The starting design is a nanobody that sits against a mostly helical surface of its target, an orphan protein from Pseudoalteromonas tunicata.

Target sequence: MSIAMASVMFCFNNLNKLQALTLQREVQSARYLQQNSTTQSPALFSGQIPLYEGQIDDIISFFIKQQLSVEQCQIVISGQKLQSSDGSTEPTVLPVPNIVNHMLKHIDCTLIIER

Starting nanobody: QVQLVESGGGLVQPGGSLRLSCAASGFTFSDALMNWYRQVPGQGLEWVTSITRSGRTHYADSVKGRFTVSRDNPKSTVSLQMNSLKPEDTGVYYCMAVLFDDDRKYHWGQGTQVTVSS

This is the structural model for those sequences.
């Protein structure tokens, strides 16, 4: 049996600097980093938030306050395969954590699965 | 059936205070993210404040330090204490609930008028 361990991040993309600073202040454990983009005139930032139940309301409140669009939002699930010496033909099973379903009910954004 | 009923609006002089109340029914109040919005003449609908299920608060920059949101879960009530009122605070104030276990996610009250005028 192969079980991936998952971490779940909620991300706000294309934030300006003031929004990024506000996110870090208003949402617990939020961090930001500057995006690399060939289309950027002003600097844009990705806000990154470890997603757990205690943060959903703060994330929704920030989304409303900053008038963000769903297209600026994504949930990133990062899994690490359990290592198997038998080869790579086994499918990777990555259960969708309940927190993802809870967040998508309110911000129906892109879900990204990442290694 | 979800109902939200705002009260406490009125006419007040600049610098005065008002306390708005929103009585909720038809859902488990402690499970809702509660918000206040206002419709200011000429500006459209503006978010004012949120209070989370755990009691954390968030405010629009224009009202920080003057407005205080609170909730009383046993009474199914969210309140907005408005101090140091300015003419630009004039508008219709709406209570809004975000529900996490209902197909209809957002529920609005009917609004209460706040007028700040000398």
């Amino acid at each position: 049996m192969s079980i991936a361990m998952a971490s779940v991040m909620f991300c706000f993309n294309n934030l300006n600097k003031l929004q990024a600073l506000t996110l870090q202040r208003e949402v617990q454990s939020a961090r930001y980093l500057q995006q690399n983009s060939t289309t950027q005139s002003p600097a844009l930032f990705s806000g990154q938030i470890p997603l757990y139940e205690g943060q959903i309301d703060d994330i929704i409140s920030f989304f409303i306050k900053q008038q963000l669009s769903v297209e600026q939002c994504q949930i990133v699930i990062s899994g690490q395969k359990l290592q198997s010496s038998d080869g790579s033909t086994e499918p990777t099973v990555l259960p969708v954590p309940n927190i993802v379903n809870h967040m998508l009910k309110h911000i129906d954004c892109t879900l990204i699965i990442e290694r | 059936q979800v109902q939200l009923v705002e009260s406490g609006g009125g006419l007040v002089q600049p610098g005065g205070s008002l306390r708005l109340s929103c009585a909720a029914s038809g859902f488990t109040f402690s499970d809702a993210l509660m918000n206040w919005y206002r419709q200011v003449p000429g500006q459209g609908l503006e978010w004012v404040t949120s209070i989370t299920r755990s009691g954390r608060t968030h405010y629009a920059d224009s009202v920080k330090g003057r407005f205080t949101v609170s909730r009383d879960n046993p009474k199914s009530t969210v309140s907005l204490q408005m101090n140091s009122l300015k003419p630009e605070d004039t508008g219709v104030y709406y209570c809004m609930a975000v529900l996490f276990d209902d197909d209809r996610k957002y529920h609005w009250g009917q609004g209460t008028q706040v007028t700040v005028s000398s």

Numbering runs sequentially along each chain, without an antibody scheme. Every structure and binding effect here is inferred by computation rather than observed.

The binder's CDR2 loop faces acidic target residues, including E53, D57 and D58. Binder L33 in CDR1 and F100 in CDR3 lie against target I60, while framework W47 rests on target I64 and K65. Each variant is made from the best design so far, called the template, and compared with it.

## Position 50

What happens with S to N at position 50, in CDR2?

Prediction: The variant ranks better and becomes the template. Serine only grazes target S61, whereas asparagine forms a hydrogen bond with it, probably because the longer polar side chain reaches the hydroxyl more easily.

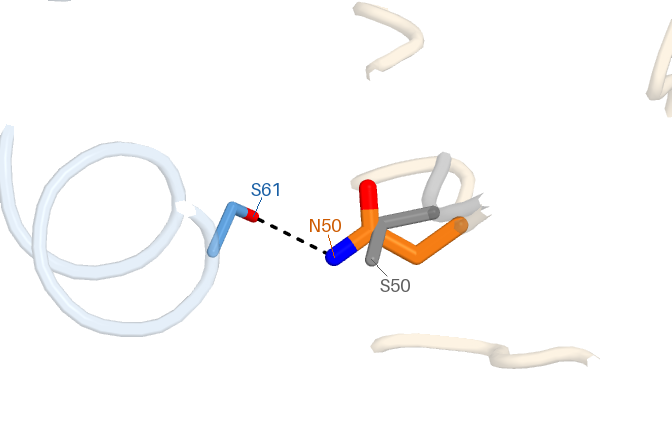
S to N at position 50 beside target S61, with the old side chain gray, the new one orange and the target blue. Throughout, dashed lines are the polar contacts of just the one model drawn; the text goes by what most predictions agree on, which may be fewer bonds.

## Position 53

How does R to M at position 53, also in CDR2, fare?

Prediction: It is expected to diminish binding greatly, so R53 stays. The arginine lies against target D57, forming a salt bridge and a backbone hydrogen bond. With methionine, no reliable binding arrangement emerges, suggesting that length cannot substitute for positive charge.

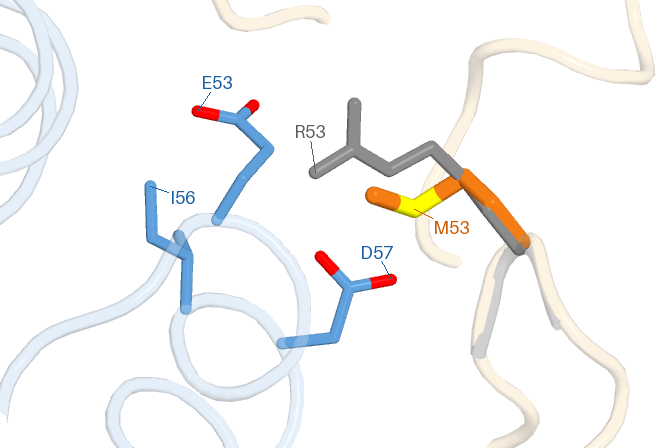
R to M at position 53, overlaid on the template's pose, with target E53, I56 and D57.

## Position 98

What does V to L at position 98 do in CDR3?

Prediction: The mutation is computed to be favorable and is carried forward. Valine just brushes target H106, while leucine settles against both H106 and I60. Its extra carbon plausibly fills space and buries more nonpolar surface.

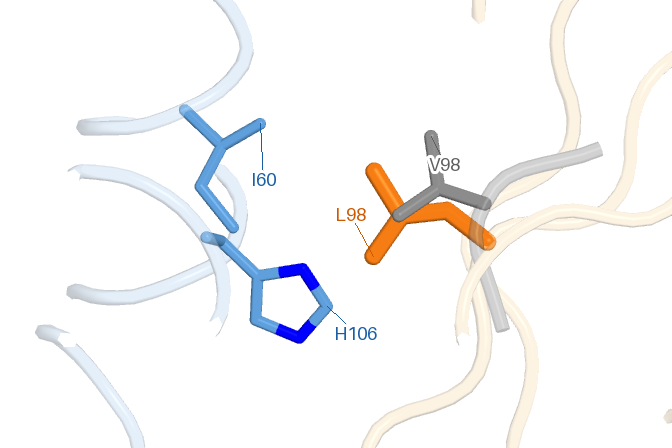
V to L at position 98, with target I60 and H106.

## Positions 99, 100 and 105

What if CDR3 takes L to T at position 99, F to H at position 100 and K to S at position 105?

Prediction: Together they are predicted to boost binding, and all three enter the template. Binder F100 rests against target I56, I60 and H106. Histidine keeps the H106 contact and adds hydrogen bonds to target D57 and H106, plus a backbone hydrogen bond to target K105.

Meanwhile, binder position 99 loses its backbone hydrogen bond to target H106, and position 105 gives up close packing and a bond to the backbone of target K105. A polar ring at 100 may outweigh these losses, but no mutation can be credited individually.

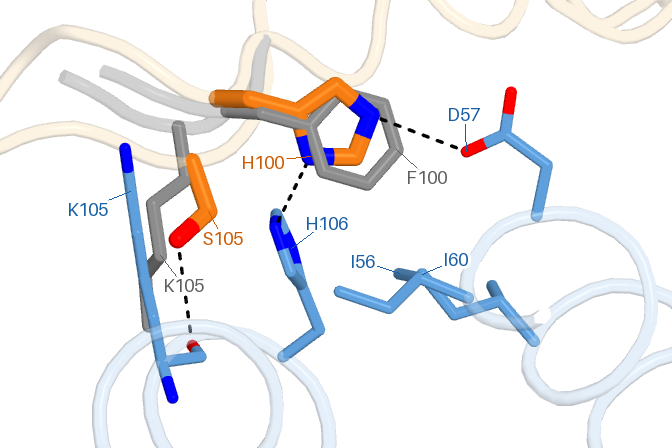
F to H at position 100 and K to S at position 105, with target I56, D57, I60, K105 and H106.

## Position 50 again

How does N to R at position 50 compare?

Prediction: It ranks far worse and is dropped. The template's asparagine hydrogen-bonds to target S61, but the arginine variant cannot be placed with confidence. A site that accepts serine and prefers asparagine may lack room for a long, charged side chain.

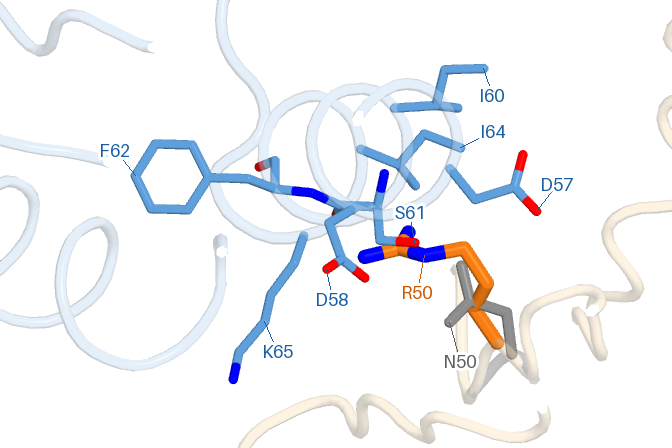
N to R at position 50, overlaid on the template's pose, with target residues including D57, S61 and I64.

## Position 33

What follows from L to Y at position 33, in CDR1?

Prediction: This is predicted to be very harmful, and L33 remains. Leucine nestles against target D57 and I60, whereas tyrosine leaves the binder's placement uncertain. Its larger, rigid ring may crowd the helix.

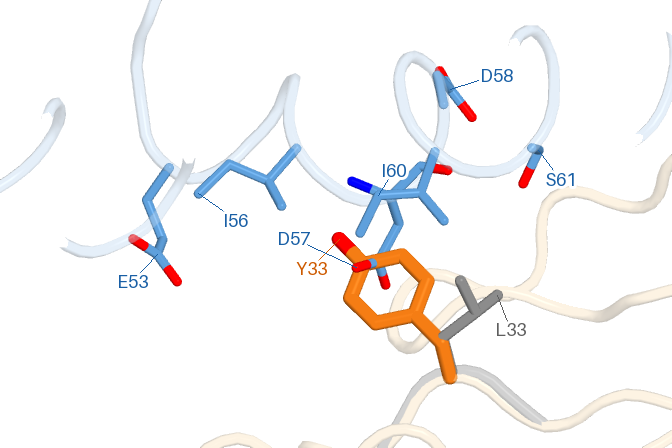
L to Y at position 33, overlaid on the template's pose, with target residues including D57 and I60.

## Position 102

What is the effect of D to Y at position 102, in CDR3?

Prediction: The ranking is about the same, so the template keeps D102. Aspartate makes a backbone hydrogen bond to target K105, which tyrosine only skims. That bond appears dispensable.

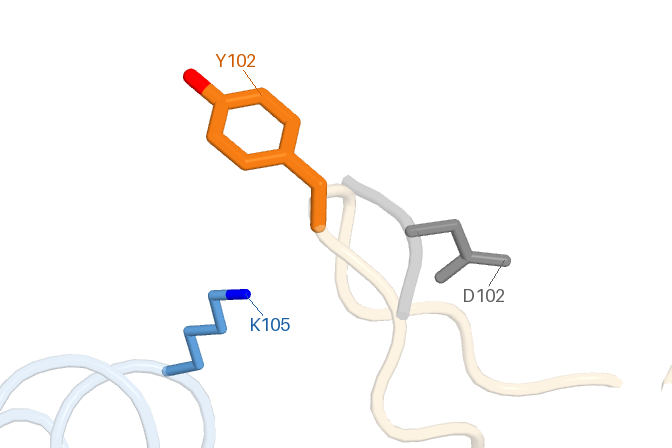
D to Y at position 102, with target K105.

## Position 53 again

With CDR3 now altered, what does R to M at position 53 do?

Prediction: Once more it is computed to be highly unfavorable and is discarded. In this template, R53 forms salt bridges with both target E53 and D57. Neutral methionine can make neither, which may explain why no dependable complex emerges.

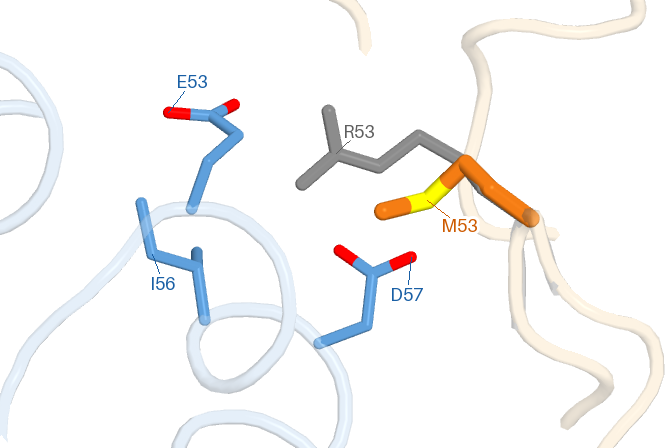
R to M at position 53, overlaid on the template's pose, with target E53, I56 and D57.

## Arginine at 33

How does L to R at position 33 fare?

Prediction: It ranks far worse, leaving the template unchanged. Leucine's contacts with target D57 and I60 give way to an unresolved binding arrangement. Although arginine could pair with an aspartate, a compact nonpolar shape seems to matter more here.

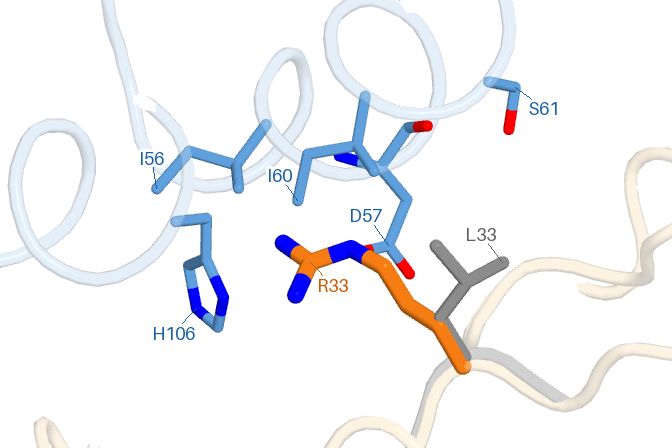
L to R at position 33, overlaid on the template's pose, with target residues including D57, I60 and H106.

## Positions 33, 56 and 105

What about L to P at position 33, R to L at position 56 and S to D at position 105?

Prediction: The combination is predicted to be severely damaging and is not kept. Its placement on the target is uncertain. Proline may distort CDR1 beside target D57 and I60, and leucine cannot reproduce the bonds from binder R56 to target D58 and E26. Binder S105 has little contact to lose, but the individual effects cannot be separated.

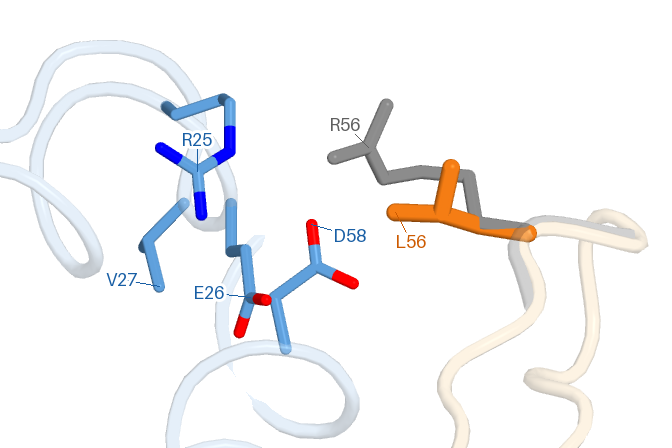
R to L at position 56, overlaid on the template's pose, with target R25, E26, V27 and D58.

## Position 59

What comes of Y to F at position 59, in CDR2?

Prediction: It is predicted to be harmless but offers no clear gain, so Y59 stays. Both residues make a backbone hydrogen bond to target K65, an interaction that does not need tyrosine's hydroxyl.

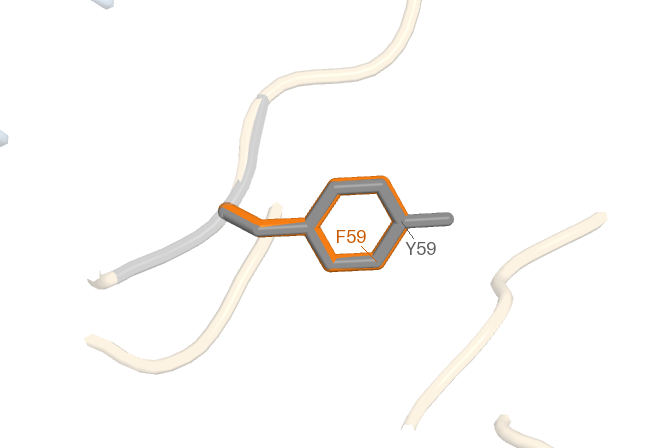
Y to F at position 59, with no target residue near enough to draw.

## Positions 59, 99 and 105

What if Y to F at position 59 joins T to E at position 99 and S to E at position 105?

Prediction: The set is predicted to be tolerated, ranking about level with the template without replacing it. F59 keeps the backbone bond to target K65, E99 only grazes target H106, and E105 makes no lasting contact.

Elsewhere, binder D61 gains a salt bridge to target K65, and binder H100 touches and hydrogen-bonds to target H102. Binder D102 loses its backbone bond to target K105. These changes may roughly cancel.

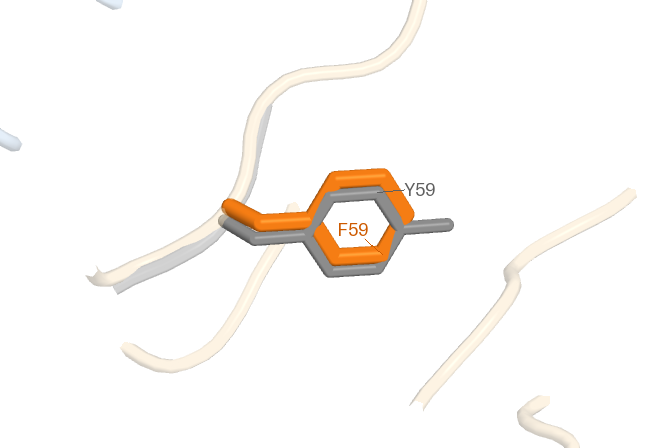
Y to F at position 59, with no target residue close enough to show.

## Positions 33, 99 and 105

How do L to F at position 33, T to Y at position 99 and S to G at position 105 fare together?

Prediction: They rank far worse and are set aside. No trustworthy placement is found. In the template, L33 fits against target D57 and I60, while T99 and S105 merely brush target K105 and H106. Crowding at 33 would agree with the earlier tyrosine variant, though the other mutations may contribute.

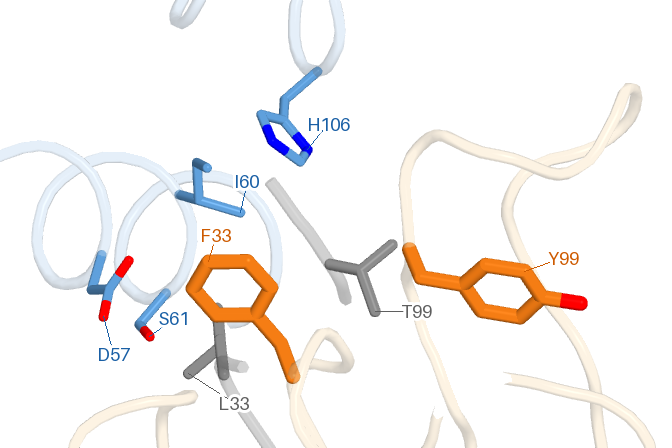
L to F at position 33 and T to Y at position 99, with target D57, I60, S61 and H106.

## Position 56

What does R to W at position 56 do in CDR2?

Prediction: It is predicted to diminish binding sharply, so R56 remains. Arginine lies along target D58, forms a salt bridge with it and hydrogen-bonds to the backbone of target E26. Tryptophan retains only a glancing contact with D58, suggesting that bulk cannot replace those polar links.

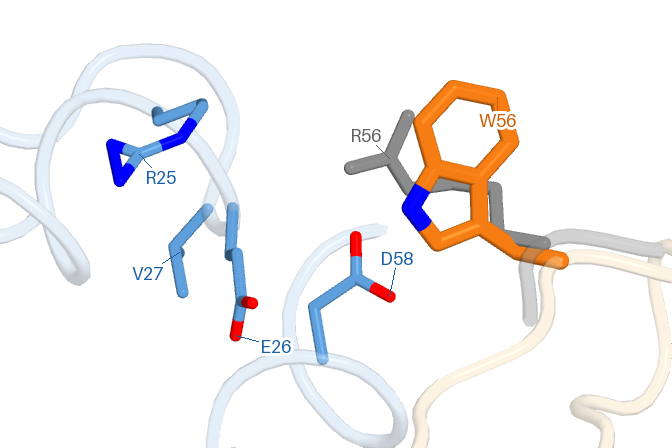
R to W at position 56, with target R25, E26, V27 and D58.

## Position 35

What happens with N to V at position 35, in CDR1?

Prediction: The mutation is computed to be strongly unfavorable and is not adopted. Asparagine lightly touches target I64, and valine has no steady contact. Binder K64 also loses its proximity to the like-charged target R25, which would ordinarily help. The contacts do not explain so large a decline.

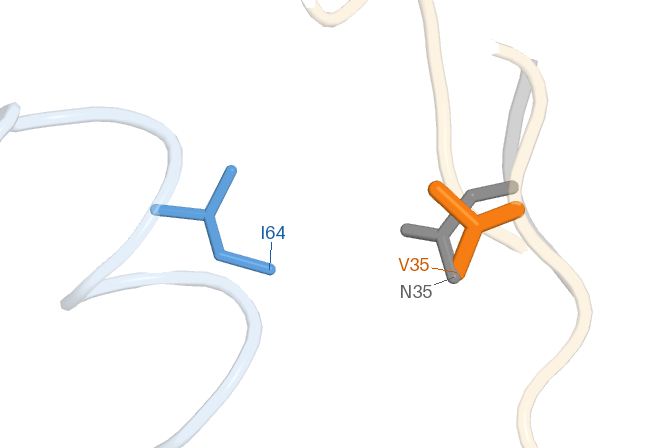
N to V at position 35, with target I64.

## Position 52

How does T to K at position 52, in CDR2, compare?

Prediction: It ranks far worse, and T52 is retained. Threonine sits snugly against target D57, but the lysine variant has no convincing placement. Despite its complementary charge, lysine may be too long for this spot.

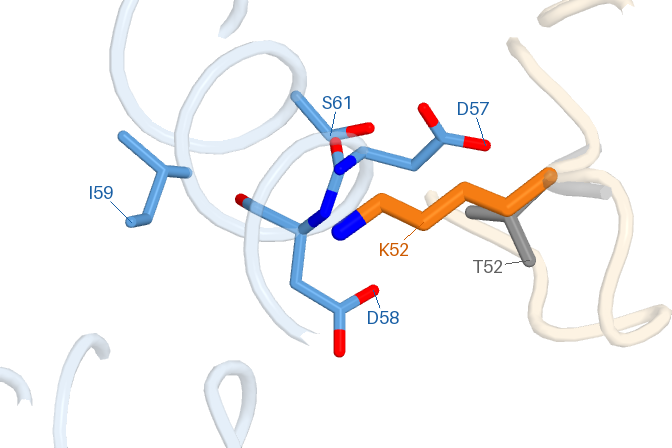
T to K at position 52, overlaid on the template's pose, with target D57, D58, I59 and S61.

## Positions 50, 59 and 99

What results from N to S at position 50, Y to I at position 59 and T to R at position 99?

Prediction: The trio is predicted to be very harmful, and the template stands. The mutations affect residues that hydrogen-bond to target S61 and K65, along with the lightly engaged T99, and the variant cannot be reliably positioned. Reverting to S50 probably costs something, but the starting design sits on the target with that serine, so it is unlikely to be the whole explanation.

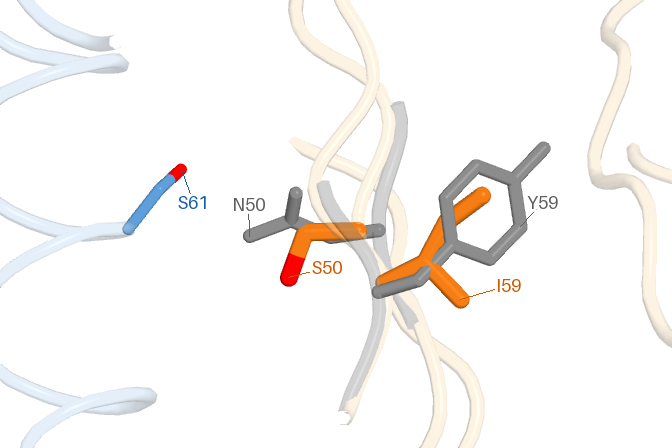
N to S at position 50 and Y to I at position 59, overlaid on the template's pose, with target S61.

## What the target favors

The best design carries S to N at position 50, V to L at position 98, L to T at position 99, F to H at position 100 and K to S at position 105. It ranks far better than the start, and its interface is predicted with confidence.

Final nanobody: QVQLVESGGGLVQPGGSLRLSCAASGFTFSDALMNWYRQVPGQGLEWVTNITRSGRTHYADSVKGRFTVSRDNPKSTVSLQMNSLKPEDTGVYYCMALTHDDDRSYHWGQGTQVTVSS

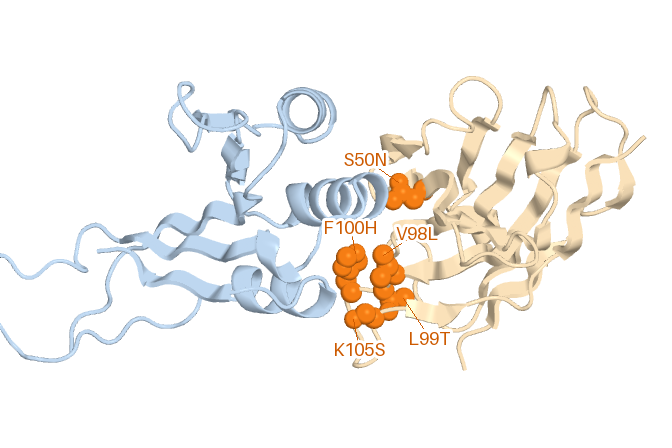
The final complex, with the target pale blue, the binder pale orange and side chains that differ from the start as orange spheres.

The predictions favor arginines at binder positions 53 and 56, facing target E53, D57 and D58, and leucines at 33 and 98 against target I60. They also favor binder N50 for its hydrogen bond to target S61, and a polar H100, supported only in combination with T99 and S105. Binder W47 and H58 contribute contacts but are untested.

Binder position 59 tolerates phenylalanine and 102 tolerates tyrosine, while N35 is best left alone. The predictions argue against aromatic rings at 33, uncharged replacements at 53 or 56, and long positive side chains at 33, 50 or 52. Even on this acidic surface, positive charge appears useful only where the side chain fits.